Mutating a nanobody against a bacterial CENP-V/GFA domain-containing protein

The target is a bacterial CENP-V/GFA domain-containing protein: MIDKDNNQGQCSCGEIQYELTESPMFVHCCHCTWCQKETGSAFAINALIEAANIQLVKGYPEIIQTPTNSGAGQDIIRCPSCKTALWSNYGAAKKAVCFVRVGTLNNPSCCPPDIHIFTSTKQSWVPLDNSVPVMTEYYQRSKFWPDESIARYKHAINAELERNNE

The starting nanobody, numbered sequentially rather than by an antibody scheme: QVQLVESGGGLVQAEGSLRLSCLVSGDSLDDYVLGWYRQAPGKQREFVARINFSDRTSYADSVRGRFTISKDNSKKTLYLQMGSLQPEDTAVYYCRLYGLGDYWGQGTQVTVSS

All structures and binding effects here are model predictions, so experiments could tell a different story.

The first step is Phe53→Leu in the nanobody's CDR2, where the phenylalanine rests against Tyr153, Lys154 and Ile157 on a target helix. By the model, the mutant is about as likely to bind as the start, which remains the parent sequence. Leucine touches the same residues and adds a backbone hydrogen bond to target Asn158, suggesting that this patch accepts a hydrophobic side chain without a ring.

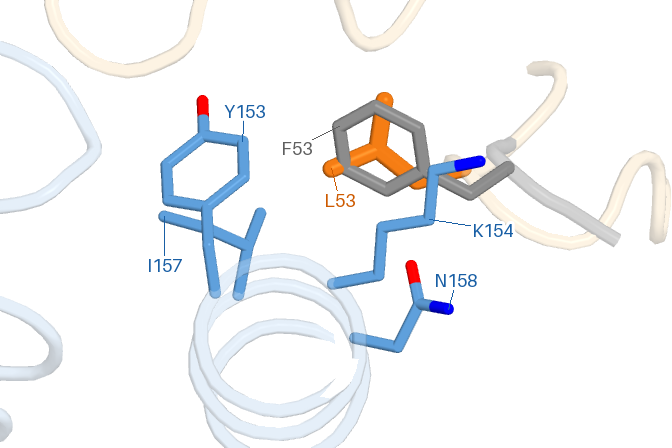
Phe53→Leu, with the old side chain in gray, the new one in orange, and target Tyr153, Lys154, Ile157 and Asn158 in blue. Each close-up shows one of several predicted models, with close polar atoms joined by dashes; the text follows the consensus of the predictions, so the two can differ.

Next door, Ser54→Leu replaces a small polar residue that only grazes target Asn158. The model finds this version less likely to bind. It cannot place the nanobody reliably, so there are no new contacts to read, but a greasy side chain may be a poor match for this polar edge.

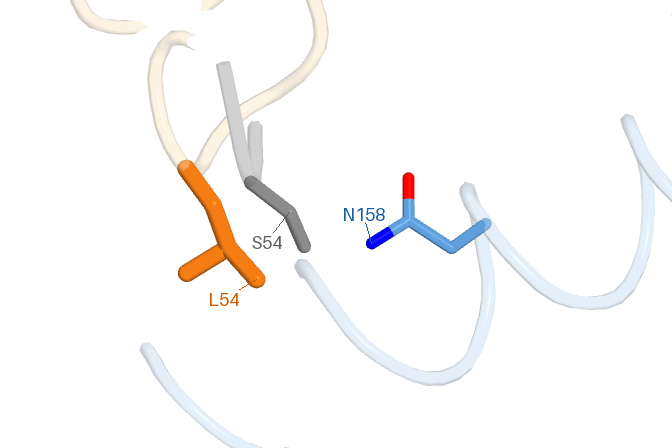
Ser54→Leu beside target Asn158.

Asp31→Asn/Leu100→Tyr/Gly101→Leu alters CDR1 and CDR3 together. Asp31 hydrogen-bonds to target Arg141, Ser142 and Tyr153. Leu100 sits in a largely hydrophobic pocket of target Leu48, Val97, Phe99, Arg141, Trp145 and Tyr153, while Gly101 just brushes Arg141. Binding becomes less likely, by the model, and the arrangement of the complex is uncertain. Tyrosine may crowd the pocket, though any of the three mutations could be responsible.

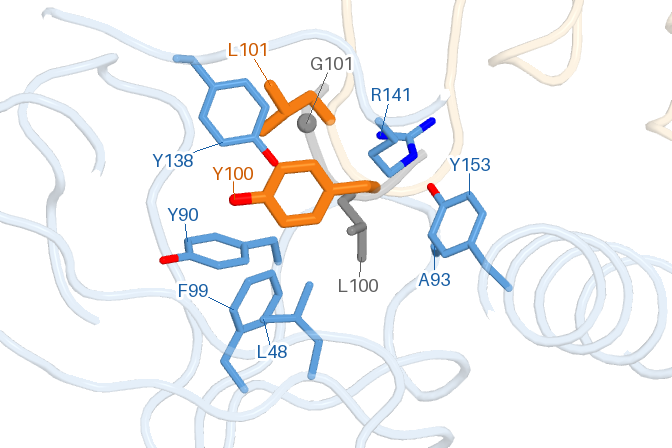
Leu100→Tyr and Gly101→Leu among target Leu48, Phe99, Tyr138, Arg141 and Tyr153.

Asp31→Tyr/Asn52→Thr/Tyr103→Leu changes the same hydrogen-bonding aspartate, an asparagine that skims target Asn158 and Leu161, and a tyrosine with no lasting contact. The result is less likely to bind in the model. The nanobody shifts, and its Leu103 meets target Tyr138. Tyr31 leans on target Ser142 and Ile150 but keeps only its backbone hydrogen bond to Arg141. Losing the other bonds is a plausible cost, although this step does not isolate it.

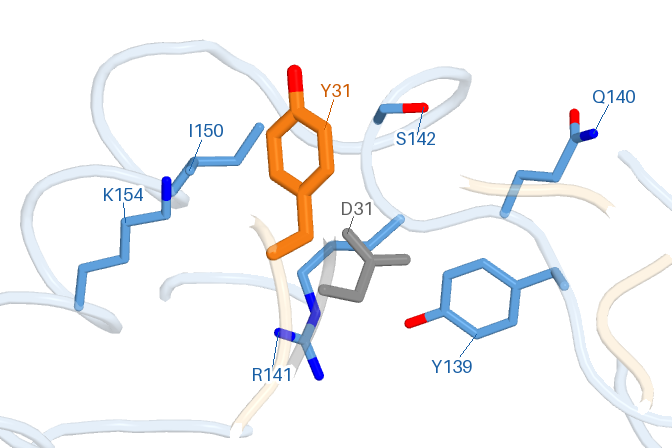
Asp31→Tyr with target Gln140, Arg141, Ser142 and Ile150.

In Asp30→Glu/Leu100→Ile/Gly101→Ile, the old aspartate has no steady partner, the leucine fills the hydrophobic pocket, and the glycine hardly reaches target Arg141. The model rates this combination more likely to bind, and it becomes the parent sequence. Ile100 contacts target Leu48, Phe99 and Tyr153, Ile101 reaches Phe118 and Tyr138, and Glu30 grazes Lys154. Nanobody Asp27 gains a hydrogen bond to target Gln140, while Arg50 loses its salt bridge to target Glu166. The added hydrophobic contact at 101 may help, but the credit belongs to the set.

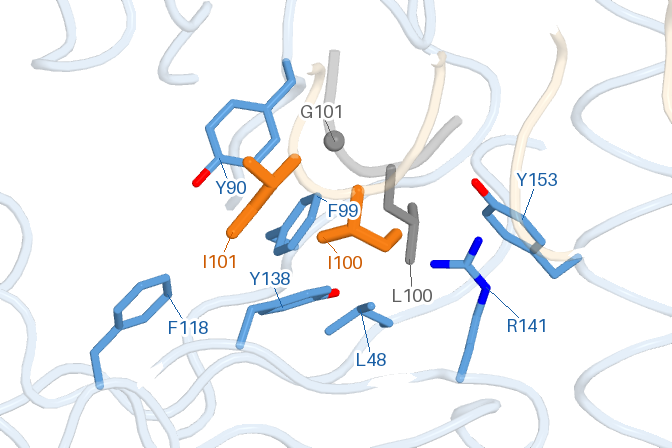
Leu100→Ile and Gly101→Ile with target Leu48, Phe99, Phe118, Tyr138 and Tyr153.

Arg96→Asn removes a positive charge from CDR3, at a position in faint contact with target Ala92. This design is more likely to bind, by the model, and is carried forward. Asn96 has no stable contact itself, but its neighbors engage target Lys94: Tyr98 lies against it, the Gly99 backbone hydrogen-bonds to it, and Asp102 forms a salt bridge. Removing a long, positive side chain probably makes the loop more welcoming to that lysine.

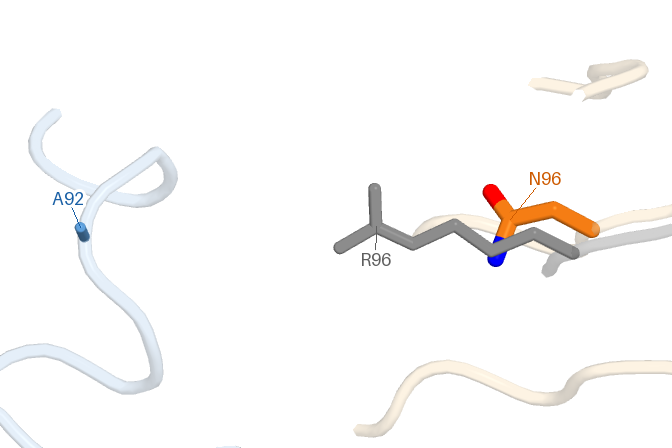
Arg96→Asn near target Ala92.

Asn52→Lys lengthens a CDR2 residue that now rests on target Asn158. By the model, the mutant is less likely to bind. The lysine stretches to the backbone of target Glu166 for a hydrogen bond, while nanobody Ser54 loses its bond to Asn158. A link to the target's chain end, which may be mobile, seems a poor exchange for a close fit at the helix.

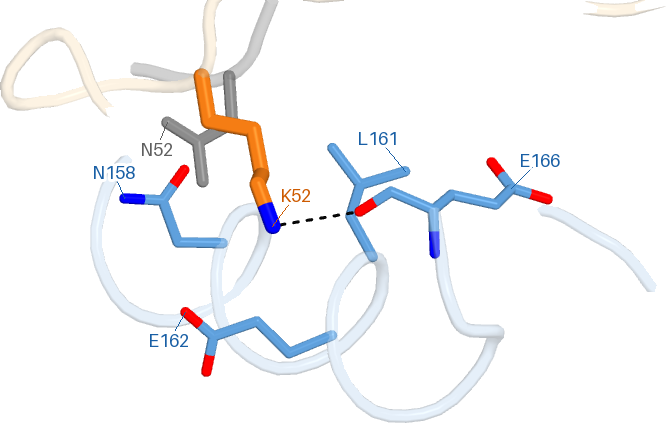
Asn52→Lys with target Asn158, Leu161, Glu162 and Glu166.

Phe53→Arg puts a charge in place of the ring that covers target Tyr153, Lys154, Ile157 and Asn158. The model makes this design far less likely to bind and offers no dependable structure. Since leucine was tolerated here, the likely trouble is a positive group on a hydrophobic patch, right beside the target's own positive Lys154.

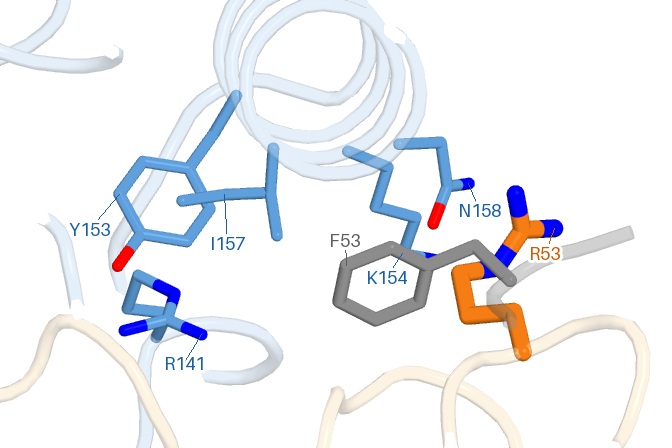
Phe53→Arg with target Arg141, Tyr153, Lys154, Ile157 and Asn158.

Ile100→Glu introduces an acid where isoleucine touches target Leu48, Phe99, Tyr138 and Tyr153. The nanobody comes out less likely to bind in the model. Glutamate does find partners, with a salt bridge to target Arg141 and hydrogen bonds to Tyr138 and Tyr153, but nanobody Gly99 and Asp102 let go of target Lys94. The new bonds probably cannot repay that loss and the cost of taking a charge out of water.

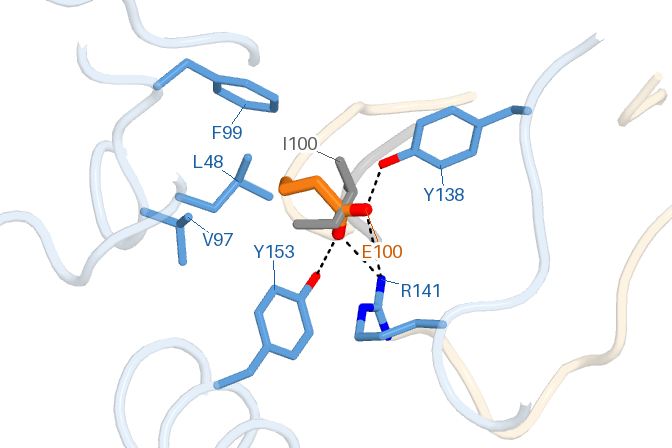
Ile100→Glu among target Leu48, Phe99, Tyr138, Arg141 and Tyr153.

Ile100→Leu swaps the isoleucine in that same pocket for the original residue. The modelled chance of binding is essentially unchanged, and the parent sequence keeps isoleucine. Leucine trades target Leu48 and Tyr138 for Val97 and Trp145 while holding on to Phe99 and Tyr153. Either isomer seems to fit, which hints that the earlier gain from three mutations owed more to position 30 or 101.

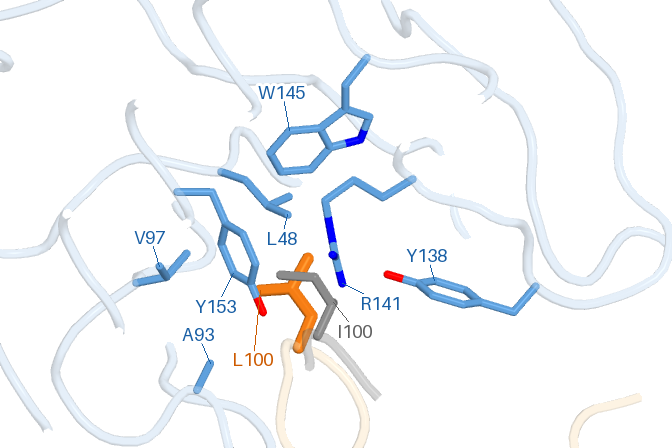
Ile100→Leu among target Leu48, Val97, Tyr138, Trp145 and Tyr153.

Ile100→Met replaces the branched pocket residue with a longer, unbranched one. According to the model, it is less likely to bind. Methionine touches target Leu48, Val97, Phe99, Trp145 and Tyr153 and keeps the backbone hydrogen bond to Tyr153, so the contacts do not explain the drop. Perhaps its flexible chain costs more to hold still.

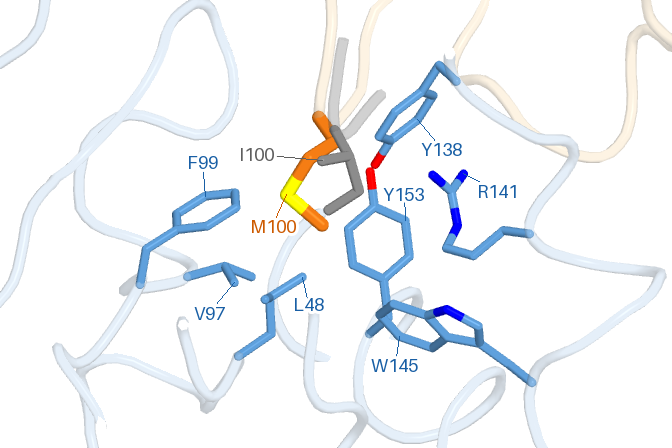
Ile100→Met among target Leu48, Val97, Phe99, Trp145 and Tyr153.

Asp27→Ser/Phe53→Leu/Tyr103→Arg spans all three loops. Asp27 hydrogen-bonds to target Gln140, Phe53 covers the helix patch, and Tyr103 lightly touches target Tyr138. Together they leave the nanobody far less likely to bind, by the model. Ser27 loses the hydrogen bond, Leu53 keeps most of the ring's contacts, and Arg103 finds no steady partner. Leu53 alone was neutral in the starting sequence, so suspicion falls on the other two, though the contact changes look small for such a large decline.

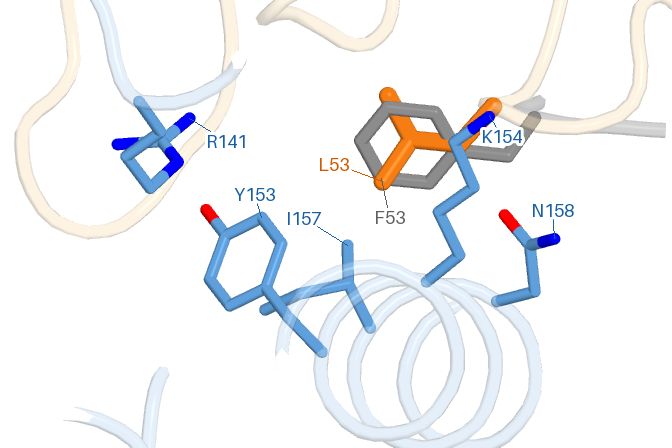
Phe53→Leu with target Arg141, Tyr153, Lys154, Ile157 and Asn158.

Val33→Tyr enlarges a CDR1 side chain that sits against target Leu161. In the model, binding is far less likely, and no trustworthy placement of the nanobody emerges. A reasonable guess is that the gap beside the helix has room for valine but not for a phenol ring.

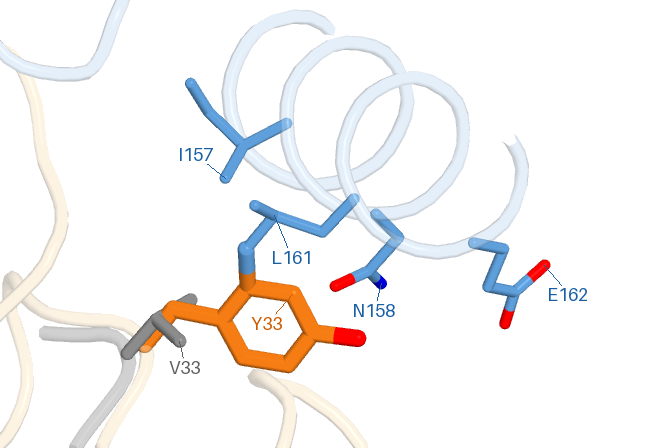
Val33→Tyr facing target Ile157, Asn158, Leu161 and Glu162.

Asp27→Phe/Tyr98→Arg/Ile101→Asn replaces three contacting residues. Asp27 bonds to target Gln140, Tyr98 lies against target Lys94 and Ile157 and hydrogen-bonds to Glu160, and Ile101 touches target Tyr138. The model judges the result far less likely to bind. The nanobody moves, Phe27 has no lasting contact, Asn101 meets target Tyr90, and CDR2 loses contacts with target Asn158. Arg98 forms a salt bridge with target Glu166 but also approaches the positive Lys95. Repulsion and lost hydrophobic contact may both contribute.

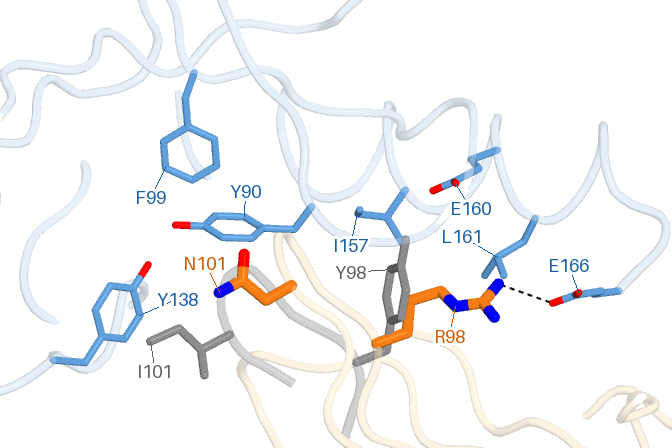
Tyr98→Arg and Ile101→Asn with target Tyr90, Tyr138, Ile157, Glu160, Leu161 and Glu166.

Ser54→Asp places a negative charge where serine hydrogen-bonds to target Asn158. The mutant is more likely to bind, by the model, and becomes the parent sequence. Asp54 has no consistent target contact, but the nanobody settles differently: Asn52 now hydrogen-bonds to target Asn158, the Asp31 backbone bonds to target Tyr153, and Tyr98 presses against target Glu160, while Asp27 releases target Gln140. The benefit appears to be indirect, arising from this new seating.

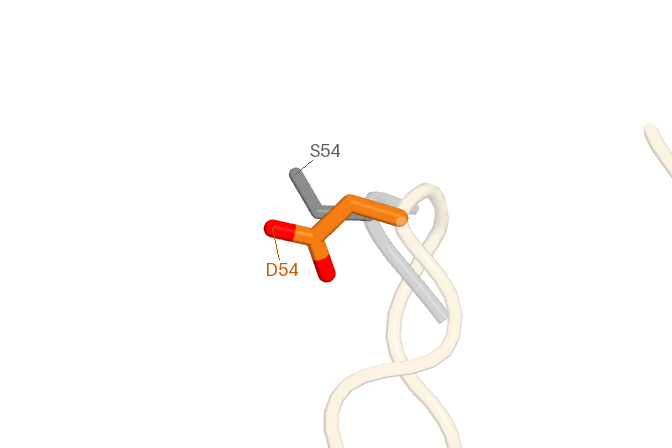
Ser54→Asp, with the old nanobody overlaid on the new pose and no target residue near enough to draw.

Asn52→Leu exchanges the amide that bonds to target Asn158 for a hydrocarbon of similar size. This makes binding less likely in the model. Leucine contacts target Asn158, Leu161 and Glu162, and the nanobody shifts so that its Arg56 pairs with Glu162. However, nanobody Asp31 loses hydrogen bonds to target Tyr153 and the Ser142 backbone. As with lysine here, new contacts apparently fail to replace the fit that asparagine supports.

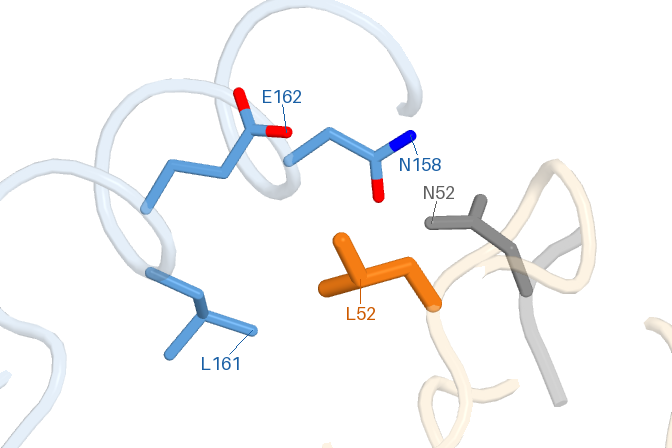
Asn52→Leu with target Asn158, Leu161 and Glu162.

Phe53→Val/Ile100→Leu/Ile101→Phe reshapes three hydrophobic residues. Phe53 covers target Tyr153, Lys154 and Ile157, Ile100 occupies the pocket, and Ile101 now touches target Tyr90. By the model, this design is far less likely to bind. Leu100 stays in the pocket and Phe101 spreads over target Tyr90, Phe99 and Tyr138, but Val53 reaches only Lys154. Nanobody Tyr98 loses its hydrogen bonds to target Glu160 and Asn164, and Asp31 loses one to target Ser142. Leu100 was neutral alone, so an undersized Val53 or an oversized Phe101 is the likelier cause.

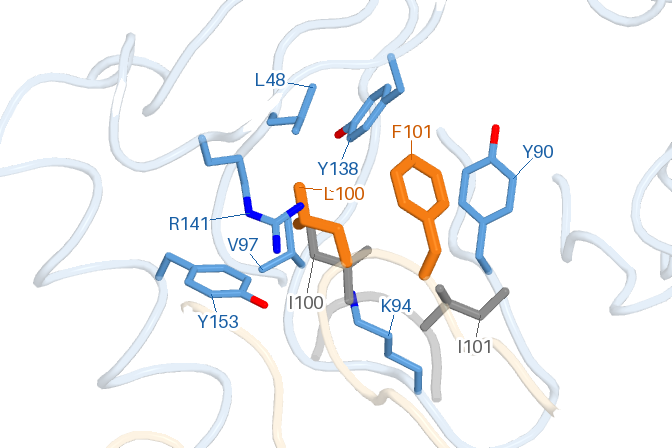
Ile100→Leu and Ile101→Phe with target Leu48, Tyr90, Val97, Tyr138, Arg141 and Tyr153.

The best design overall carries Asp30→Glu/Ser54→Asp/Arg96→Asn/Leu100→Ile/Gly101→Ile. The model finds it far more likely to bind than the start and is confident about its interface.

Its sequence: QVQLVESGGGLVQAEGSLRLSCLVSGDSLEDYVLGWYRQAPGKQREFVARINFDDRTSYADSVRGRFTISKDNSKKTLYLQMGSLQPEDTAVYYCNLYGIIDYWGQGTQVTVSS

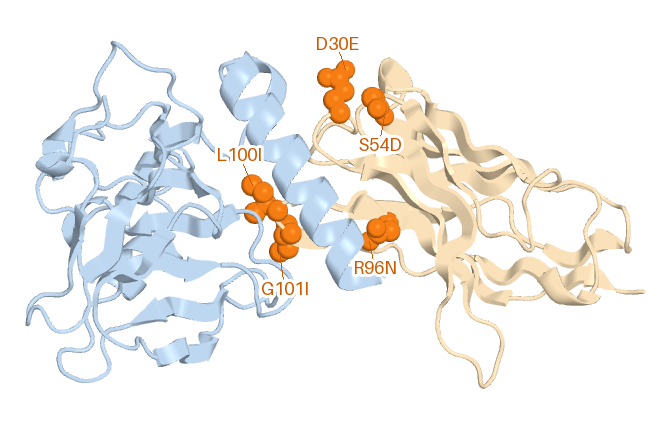
The whole final complex, with the target in pale blue, the nanobody in pale orange, and side chains that differ from the start as orange spheres.

Against this target, the predictions favor two hydrophobic anchors. Nanobody position 100 suits isoleucine or leucine, in the pocket around target Val97, Phe99 and Tyr153. Position 53 suits phenylalanine or leucine, across target Tyr153, Lys154 and Ile157. In the best design, Ile101 adds contact with target Tyr90, and Arg50 with target Leu161.

Polar contacts surround these anchors. Nanobody Glu30 bonds to target Gln140, Asp31 to target Arg141, Ser142 and Tyr153, Asn52 to target Asn158, and Tyr98 to target Glu160 and Asn164, while Gly99 and Asp102 hold target Lys94. The model also prefers asparagine to arginine at 96 and aspartate to serine at 54, apparently for what they allow other residues to do.

The predictions argue against arginine at 53, glutamate or methionine at 100, tyrosine at 33, leucine at 54, and lysine or leucine at 52. They also suggest keeping Asp31 and Tyr98, although those were only changed alongside other mutations. A new salt bridge or a broader contact is not enough by itself, since several designs gain one and are still predicted to be less likely to bind.